# A minibinder for a mycobacterial carboxymuconolactone decarboxylase-like protein

The starting design is a helical minibinder of 63 residues that rests its first and fourth helices against a carboxymuconolactone decarboxylase-like domain-containing protein from Mycobacterium. Nothing is measured in the lab: every structure, and the call on every effect, comes from computational prediction.

Target sequence: MRLHSVARGRFGTRLLFAALRAATRRDIPDIIKMRHYRPRFFGKPFFALVQAVMRGPSPWTVGERELFAAFVSEQNRCQFCATTHVAVASAVLDPAITVAAVSDWRTAAVDDRVRATLGLLEKLTRTPDEIGPPDVRAVLDTGVSPEAVRDAIEVCALFNTINRVADGLDFRLPTTDEGAFNARVLLRLGYR

Starting design: PSKLSDEDLLVMVDLMYFAMPELQKVITKEELKKELKQFKKENPGFAFMMFQIFIYKKYLKNQ

On the binder's first helix, V11, M12, L15 and F18 cover a largely hydrophobic target surface that includes F41, P45, F46, L49, A157, L158 and V165. From the fourth helix, binder M49, Q52 and I53 reach target L124, P128, I153, A157 and T161. Around the edge, binder K3 forms salt bridges with target E147 and D151, binder E22 with target R164, and binder K61 with target D129.

Each candidate is compared with the working design, the best so far. Replacements are always in the binder.

## The edges of the helical interface

Following A to L at position 19, the complex is predicted to be less stable. Binder A19 packs against target R164, whereas the leucine candidate has no reliable placement. Space here may be too tight for a branched side chain.

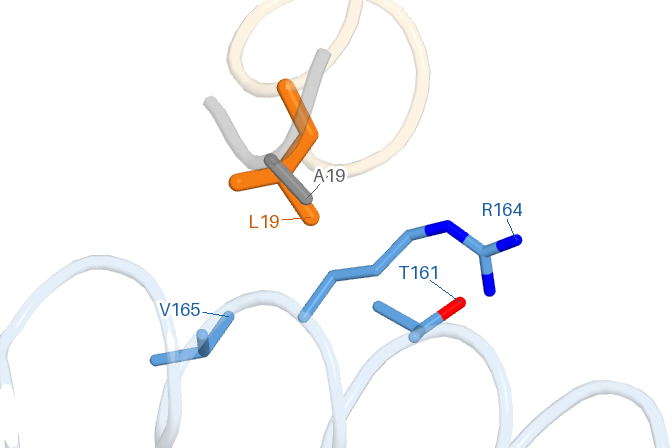
A to L at position 19 near target T161, R164 and V165, with the old side chain gray, the new one orange and target residues blue. Dashes in these pictures mark polar contacts in a single prediction; the text follows the consensus of the predictions, so the two can differ.

The next candidate combines L to E at position 4, D to S at position 8 and A to S at position 47. It is predicted to be a far weaker binder. Binder L4 and D8 both lie against target L49, while binder A47 only grazes target R150 and I153. The new pose is uncertain. Putting a charge beside a target leucine could be costly, but the three effects cannot be separated.

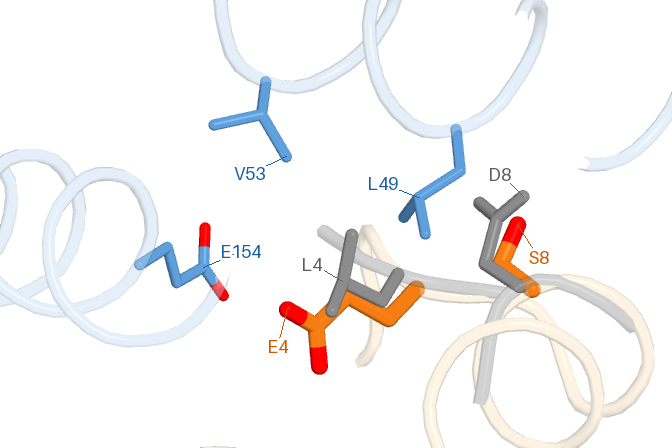
L to E at position 4 and D to S at position 8, overlaid on the earlier pose, with target L49, V53 and E154.

For I to W at position 53, the computed verdict is destabilizing. The isoleucine rests on target P128, and with tryptophan the binder no longer docks convincingly. The double ring may be too bulky for this spot.

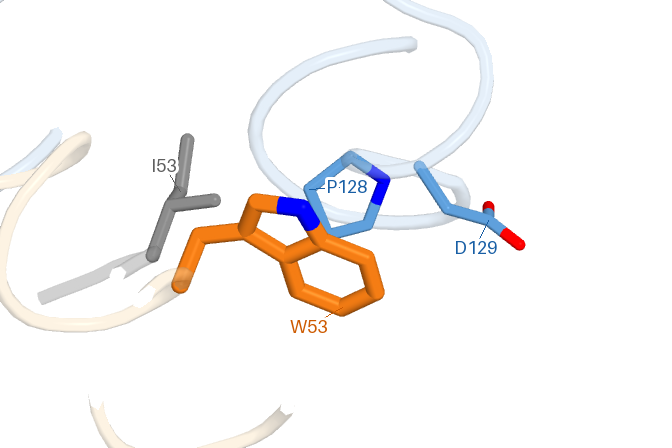
I to W at position 53, with target P128 and D129.

With A to I at position 47, the candidate is modelled as roughly equivalent to the working design. Isoleucine turns alanine's glancing contact with target R150 and I153 into real packing. There is evidently room, though filling it this way brings no clear benefit, and alanine stays.

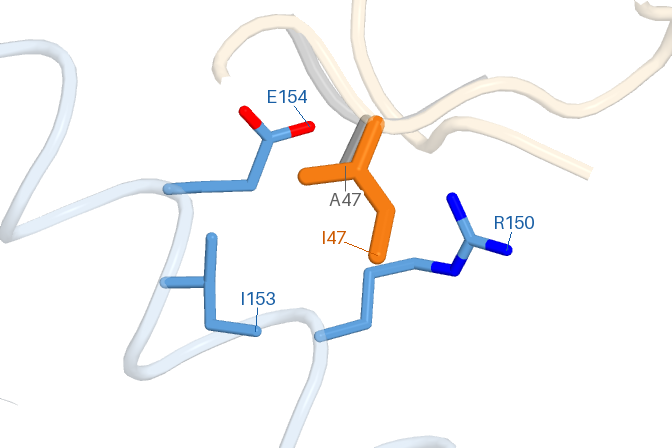
A to I at position 47, with target R150, I153 and E154.

Together, P to E at position 1, D to I at position 8 and Q to M at position 52 are predicted to hurt binding badly. Binder P1 brushes target R150, binder D8 meets target L49, and binder Q52 packs on target A157 and hydrogen-bonds to target T161. Methionine cannot make an equivalent bond, but without a dependable pose no single replacement can be blamed.

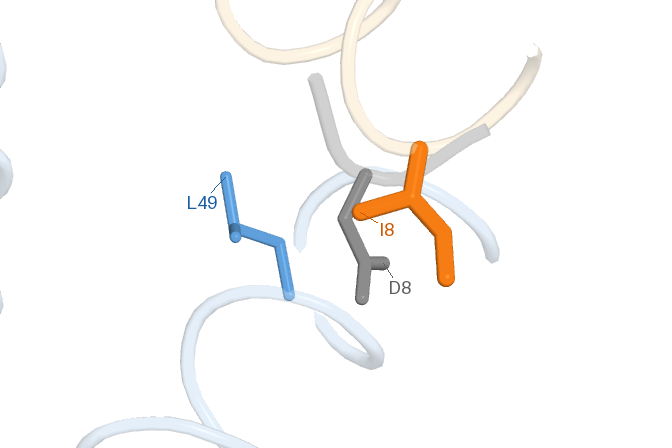
D to I at position 8, overlaid on the earlier pose, with target L49.

After L to K at position 4, the modelled complex is less stable. The leucine packs on target L49, and the lysine candidate finds no well-defined pose. Both charges have now appeared here in weaker candidates, suggesting that this site prefers a hydrophobic side chain.

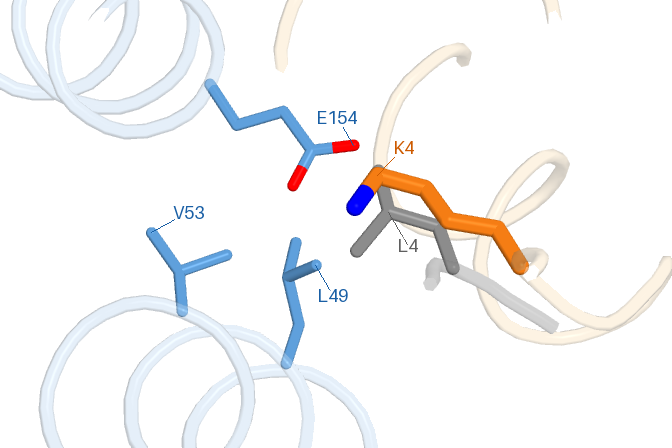
L to K at position 4, overlaid on the earlier pose, with target L49, V53 and E154.

## Around target R164 and the central hydrophobic patch

The candidate with M to Y at position 20 is predicted to be the stronger binder. Methionine hardly reaches target R164, while tyrosine both packs against it and hydrogen-bonds to it. A flat ring with a polar tip suits arginine, and this seems to outweigh the loss of binder E22's salt bridge to the same residue. The working design now carries Y20.

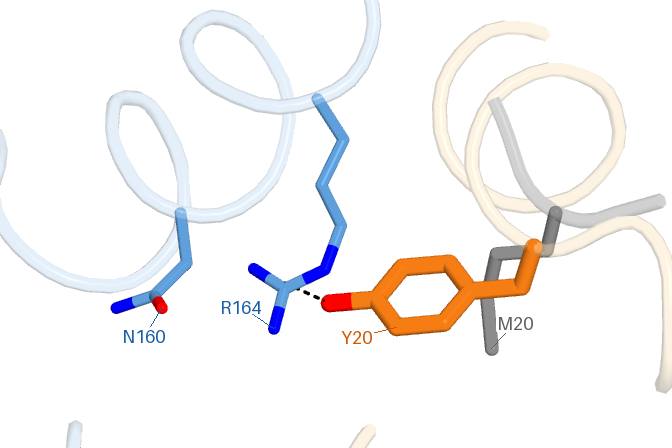
M to Y at position 20, with target N160 and R164.

For M to F at position 12, the computed verdict is strongly stabilizing. Phenylalanine touches the same target residues as methionine, L49, A157 and L158, so the gain plausibly comes from a rigid, flat ring fitting them more closely. Elsewhere, the backbone of binder F48 gains a hydrogen bond to target E154, while binder L4 loses its packing on target E154 and binder D8 on target L49. F12 is carried forward.

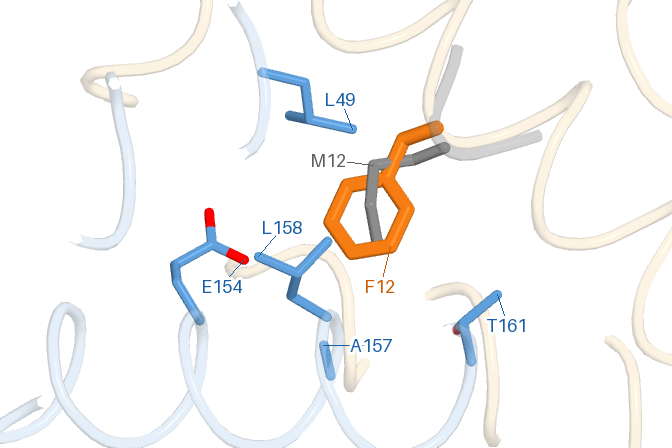
M to F at position 12, with target L49, E154, A157, L158 and T161.

With V to M at position 11 and F to K at position 48, the candidate is modelled as a severely compromised binder. Binder V11 sits on target P45 and L49, where a longer chain might crowd. Binder F48 bonds to target E154 through its backbone, which lysine could also do, so losing the ring might instead disturb the binder's own packing. The unresolved pose leaves both possibilities open.

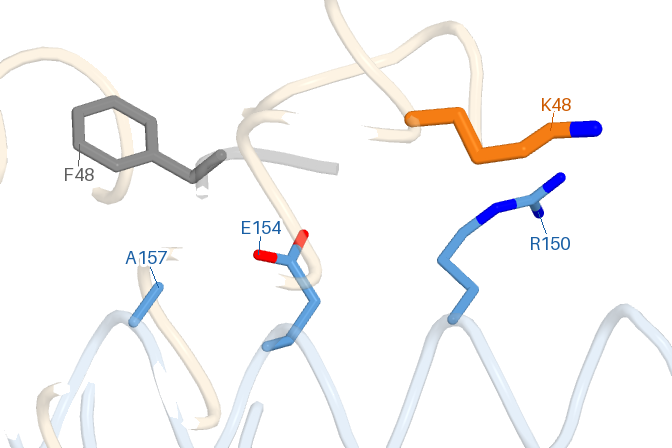
F to K at position 48, overlaid on the earlier pose, with target R150, E154 and A157.

The change from D to Y at position 8 is predicted to be neutral for binding. Tyrosine packs on target A48, L49 and A52, which aspartate only skims. Extra contact at this rim seems to count for little, and the replacement is not kept.

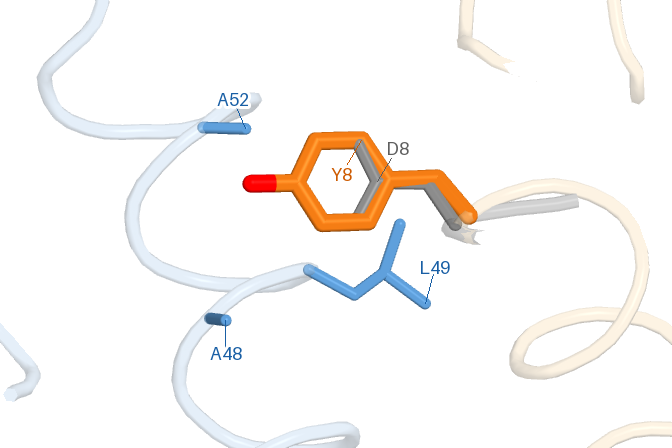
D to Y at position 8, with target A48, L49 and A52.

## Along the target helix from E147 to T161

Following L to Y at position 9 and A to L at position 47, the complex is predicted to be more stable. Binder L9 has no lasting target contact, whereas Y9 hydrogen-bonds to target E154. Binder L47 packs on target R150, I153 and E154, which alanine scarcely reaches. Binder L4 also gains target V53, while binder Y20 loses its hydrogen bond to target R164. Isoleucine at 47 was neutral, so the gain may come from leucine's different shape, from the tyrosine, or from both. Both enter the working design.

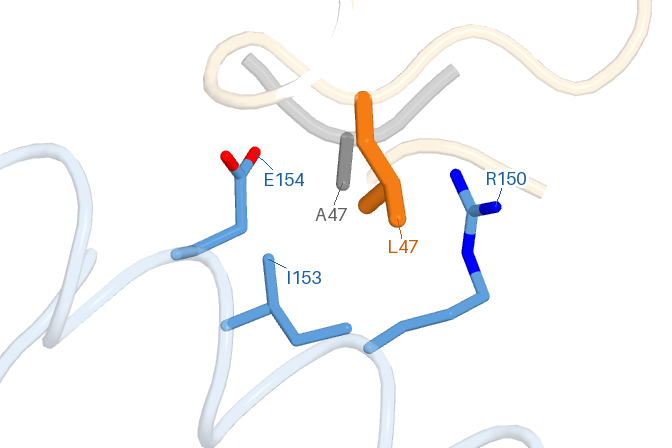
A to L at position 47, with target R150, I153 and E154.

The next candidate carries K to Y at position 3 and F to Q at position 12. It is predicted to be the weaker binder. Tyrosine gives up lysine's salt bridges to target E147 and D151 and its hydrogen bond to the backbone of target P57, with no steady contact in return. Glutamine keeps target L49 but loses A157 and L158. Either the missing charge or the thinner hydrophobic packing could account for the decline.

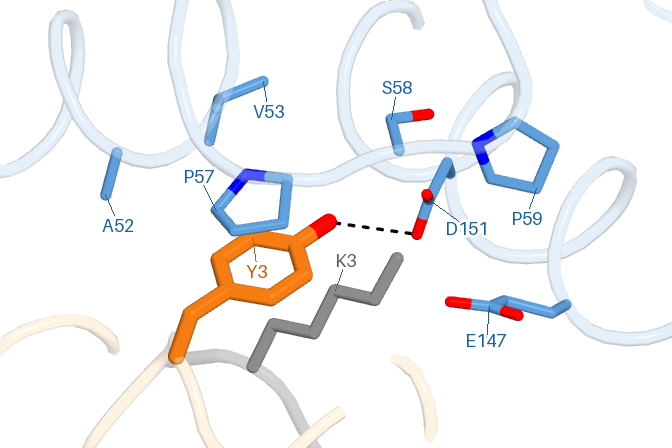
K to Y at position 3, with target A52, V53, P57, S58, P59, E147 and D151.

For Q to F at position 52, the computed verdict is destabilizing. Glutamine packs on target A157 and hydrogen-bonds to its backbone and to target T161. Phenylalanine loses all of this and merely brushes target P128. The backbone bonds from binder G45 and F46 to target R150 also disappear, suggesting that the ring fits poorly and shifts the neighboring loop.

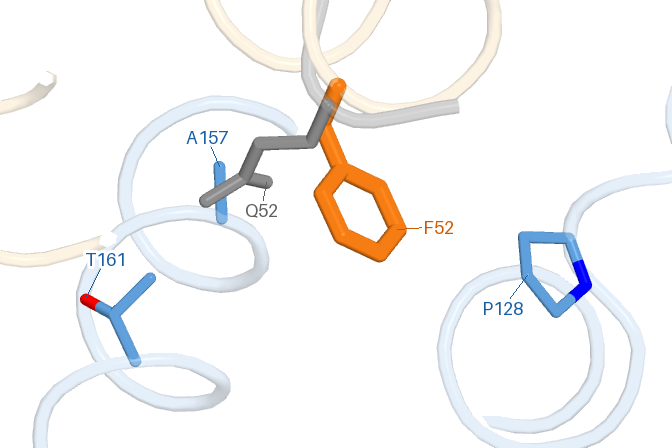
Q to F at position 52, with target P128, A157 and T161.

With D to H at position 8, Q to E at position 38 and Q to M at position 52, the candidate is modelled as an improved binder. Histidine packs on target L49, which aspartate only grazes, and position 38 has no steady target contact before or after. Methionine trades glutamine's hydrogen bonds for packing on target A157 and T161, perhaps because a flexible, unbranched chain fits where a ring does not. Binder Y20 regains its hydrogen bond to target R164. All three replacements are kept, though none can be credited alone. The earlier poor candidate containing M52 thus does not rule out methionine here.

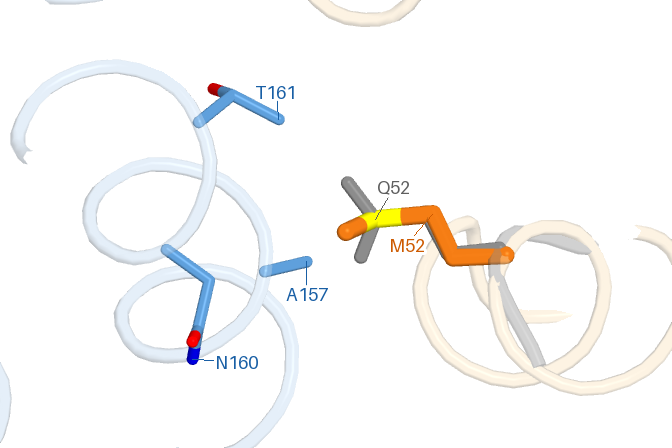
Q to M at position 52, with target A157, N160 and T161.

## Target P128 and the face of the first binder helix

The change from I to F at position 53 is predicted to leave binding about the same. Phenylalanine keeps target P128 and adds target L124, while binder K61 loses its salt bridge to target D129. These shifts may cancel. A single ring appears to fit where tryptophan did not, but isoleucine stays.

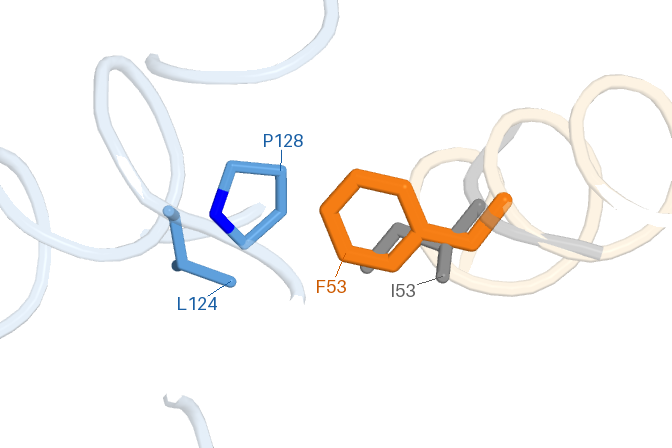
I to F at position 53, with target L124 and P128.

After F to L at position 12 and D to L at position 14, the modelled complex is far less stable. Binder F12 packs on target L49, A157 and L158, while binder D14 only skims target F41. The candidate has no trustworthy pose. Leucine may fill the central site less well than a ring, but removing the aspartate could also be responsible.

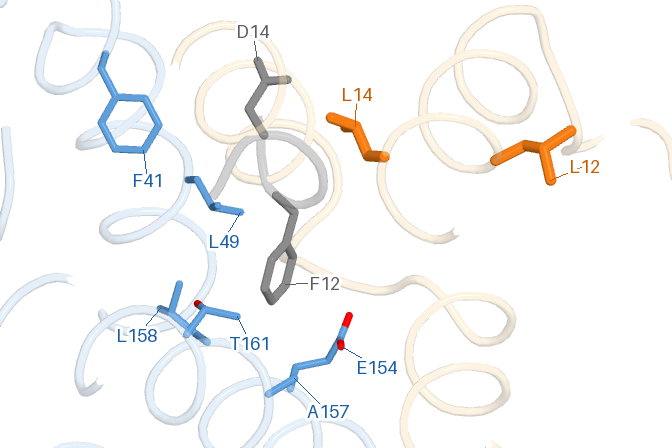
F to L at position 12 and D to L at position 14, overlaid on the earlier pose, with target F41, L49, E154, A157, L158 and T161.

The candidate with H to Q at position 8 and F to H at position 12 is predicted to be neither stronger nor weaker. Glutamine loosens the packing on target L49. Histidine at 12 retains target L49, A157 and L158 and adds packing and a hydrogen bond at target T161, which binder L15 and A19 no longer pack against. Ring shape may therefore matter at 12 as well as hydrophobicity. The working design is unchanged.

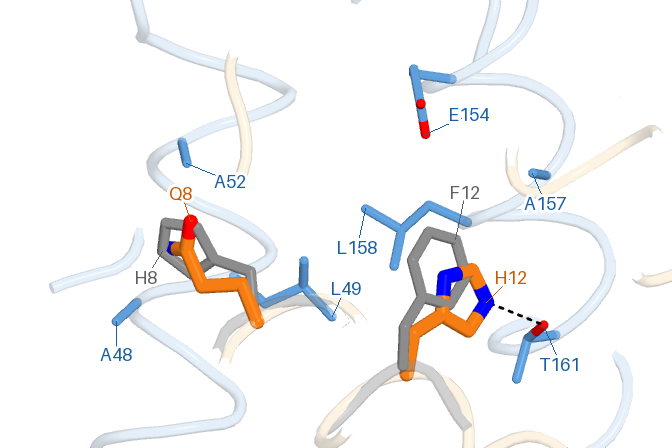
F to H at position 12 and H to Q at position 8, with target A48, L49, A52, E154, A157, L158 and T161.

## The whole interface

The best design differs from the start by H8, Y9, F12, Y20, E38, L47 and M52. It is predicted to bind far better than the starting design, and its interface is modelled with confidence.

Final design: PSKLSDEHYLVFVDLMYFAYPELQKVITKEELKKELKEFKKENPGFLFMMFMIFIYKKYLKNQ

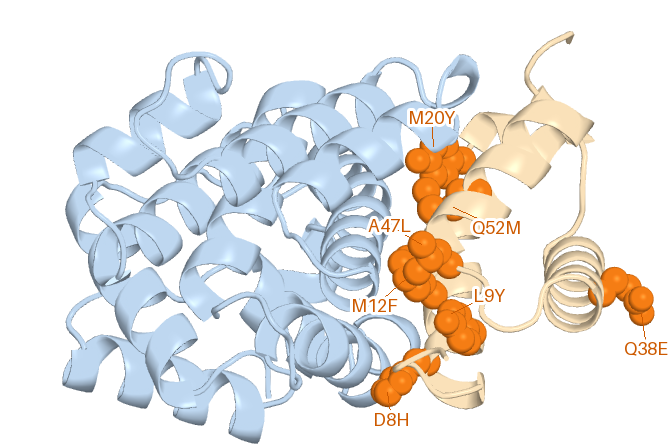
The final complex, with the target pale blue, the binder pale orange and side chains that differ from the start as orange spheres.

The predictions favor a binder that covers target L49, A157 and L158 with a flat ring at position 12. Phenylalanine gives the largest single-replacement gain, and histidine appears tolerated. Binder L4, V11, L15 and F18 extend this hydrophobic face, and binder M49 and I53 cover target L124, I153 and P128.

At the edges, they favor tyrosine at 20 against target R164 and retain lysine at 3 beside target E147 and D151. Leucine at 47 and methionine at 52 pack well along the target helix, though each is supported only in combination, and Y9's hydrogen bond is not among the final contacts. Position 8 accepts several side chains.

The predictions disfavor charge at position 4, leucine in place of the small A19, phenylalanine at 52 and tryptophan at 53. Added contact alone, as with Y8 or I47, is not enough to improve predicted binding.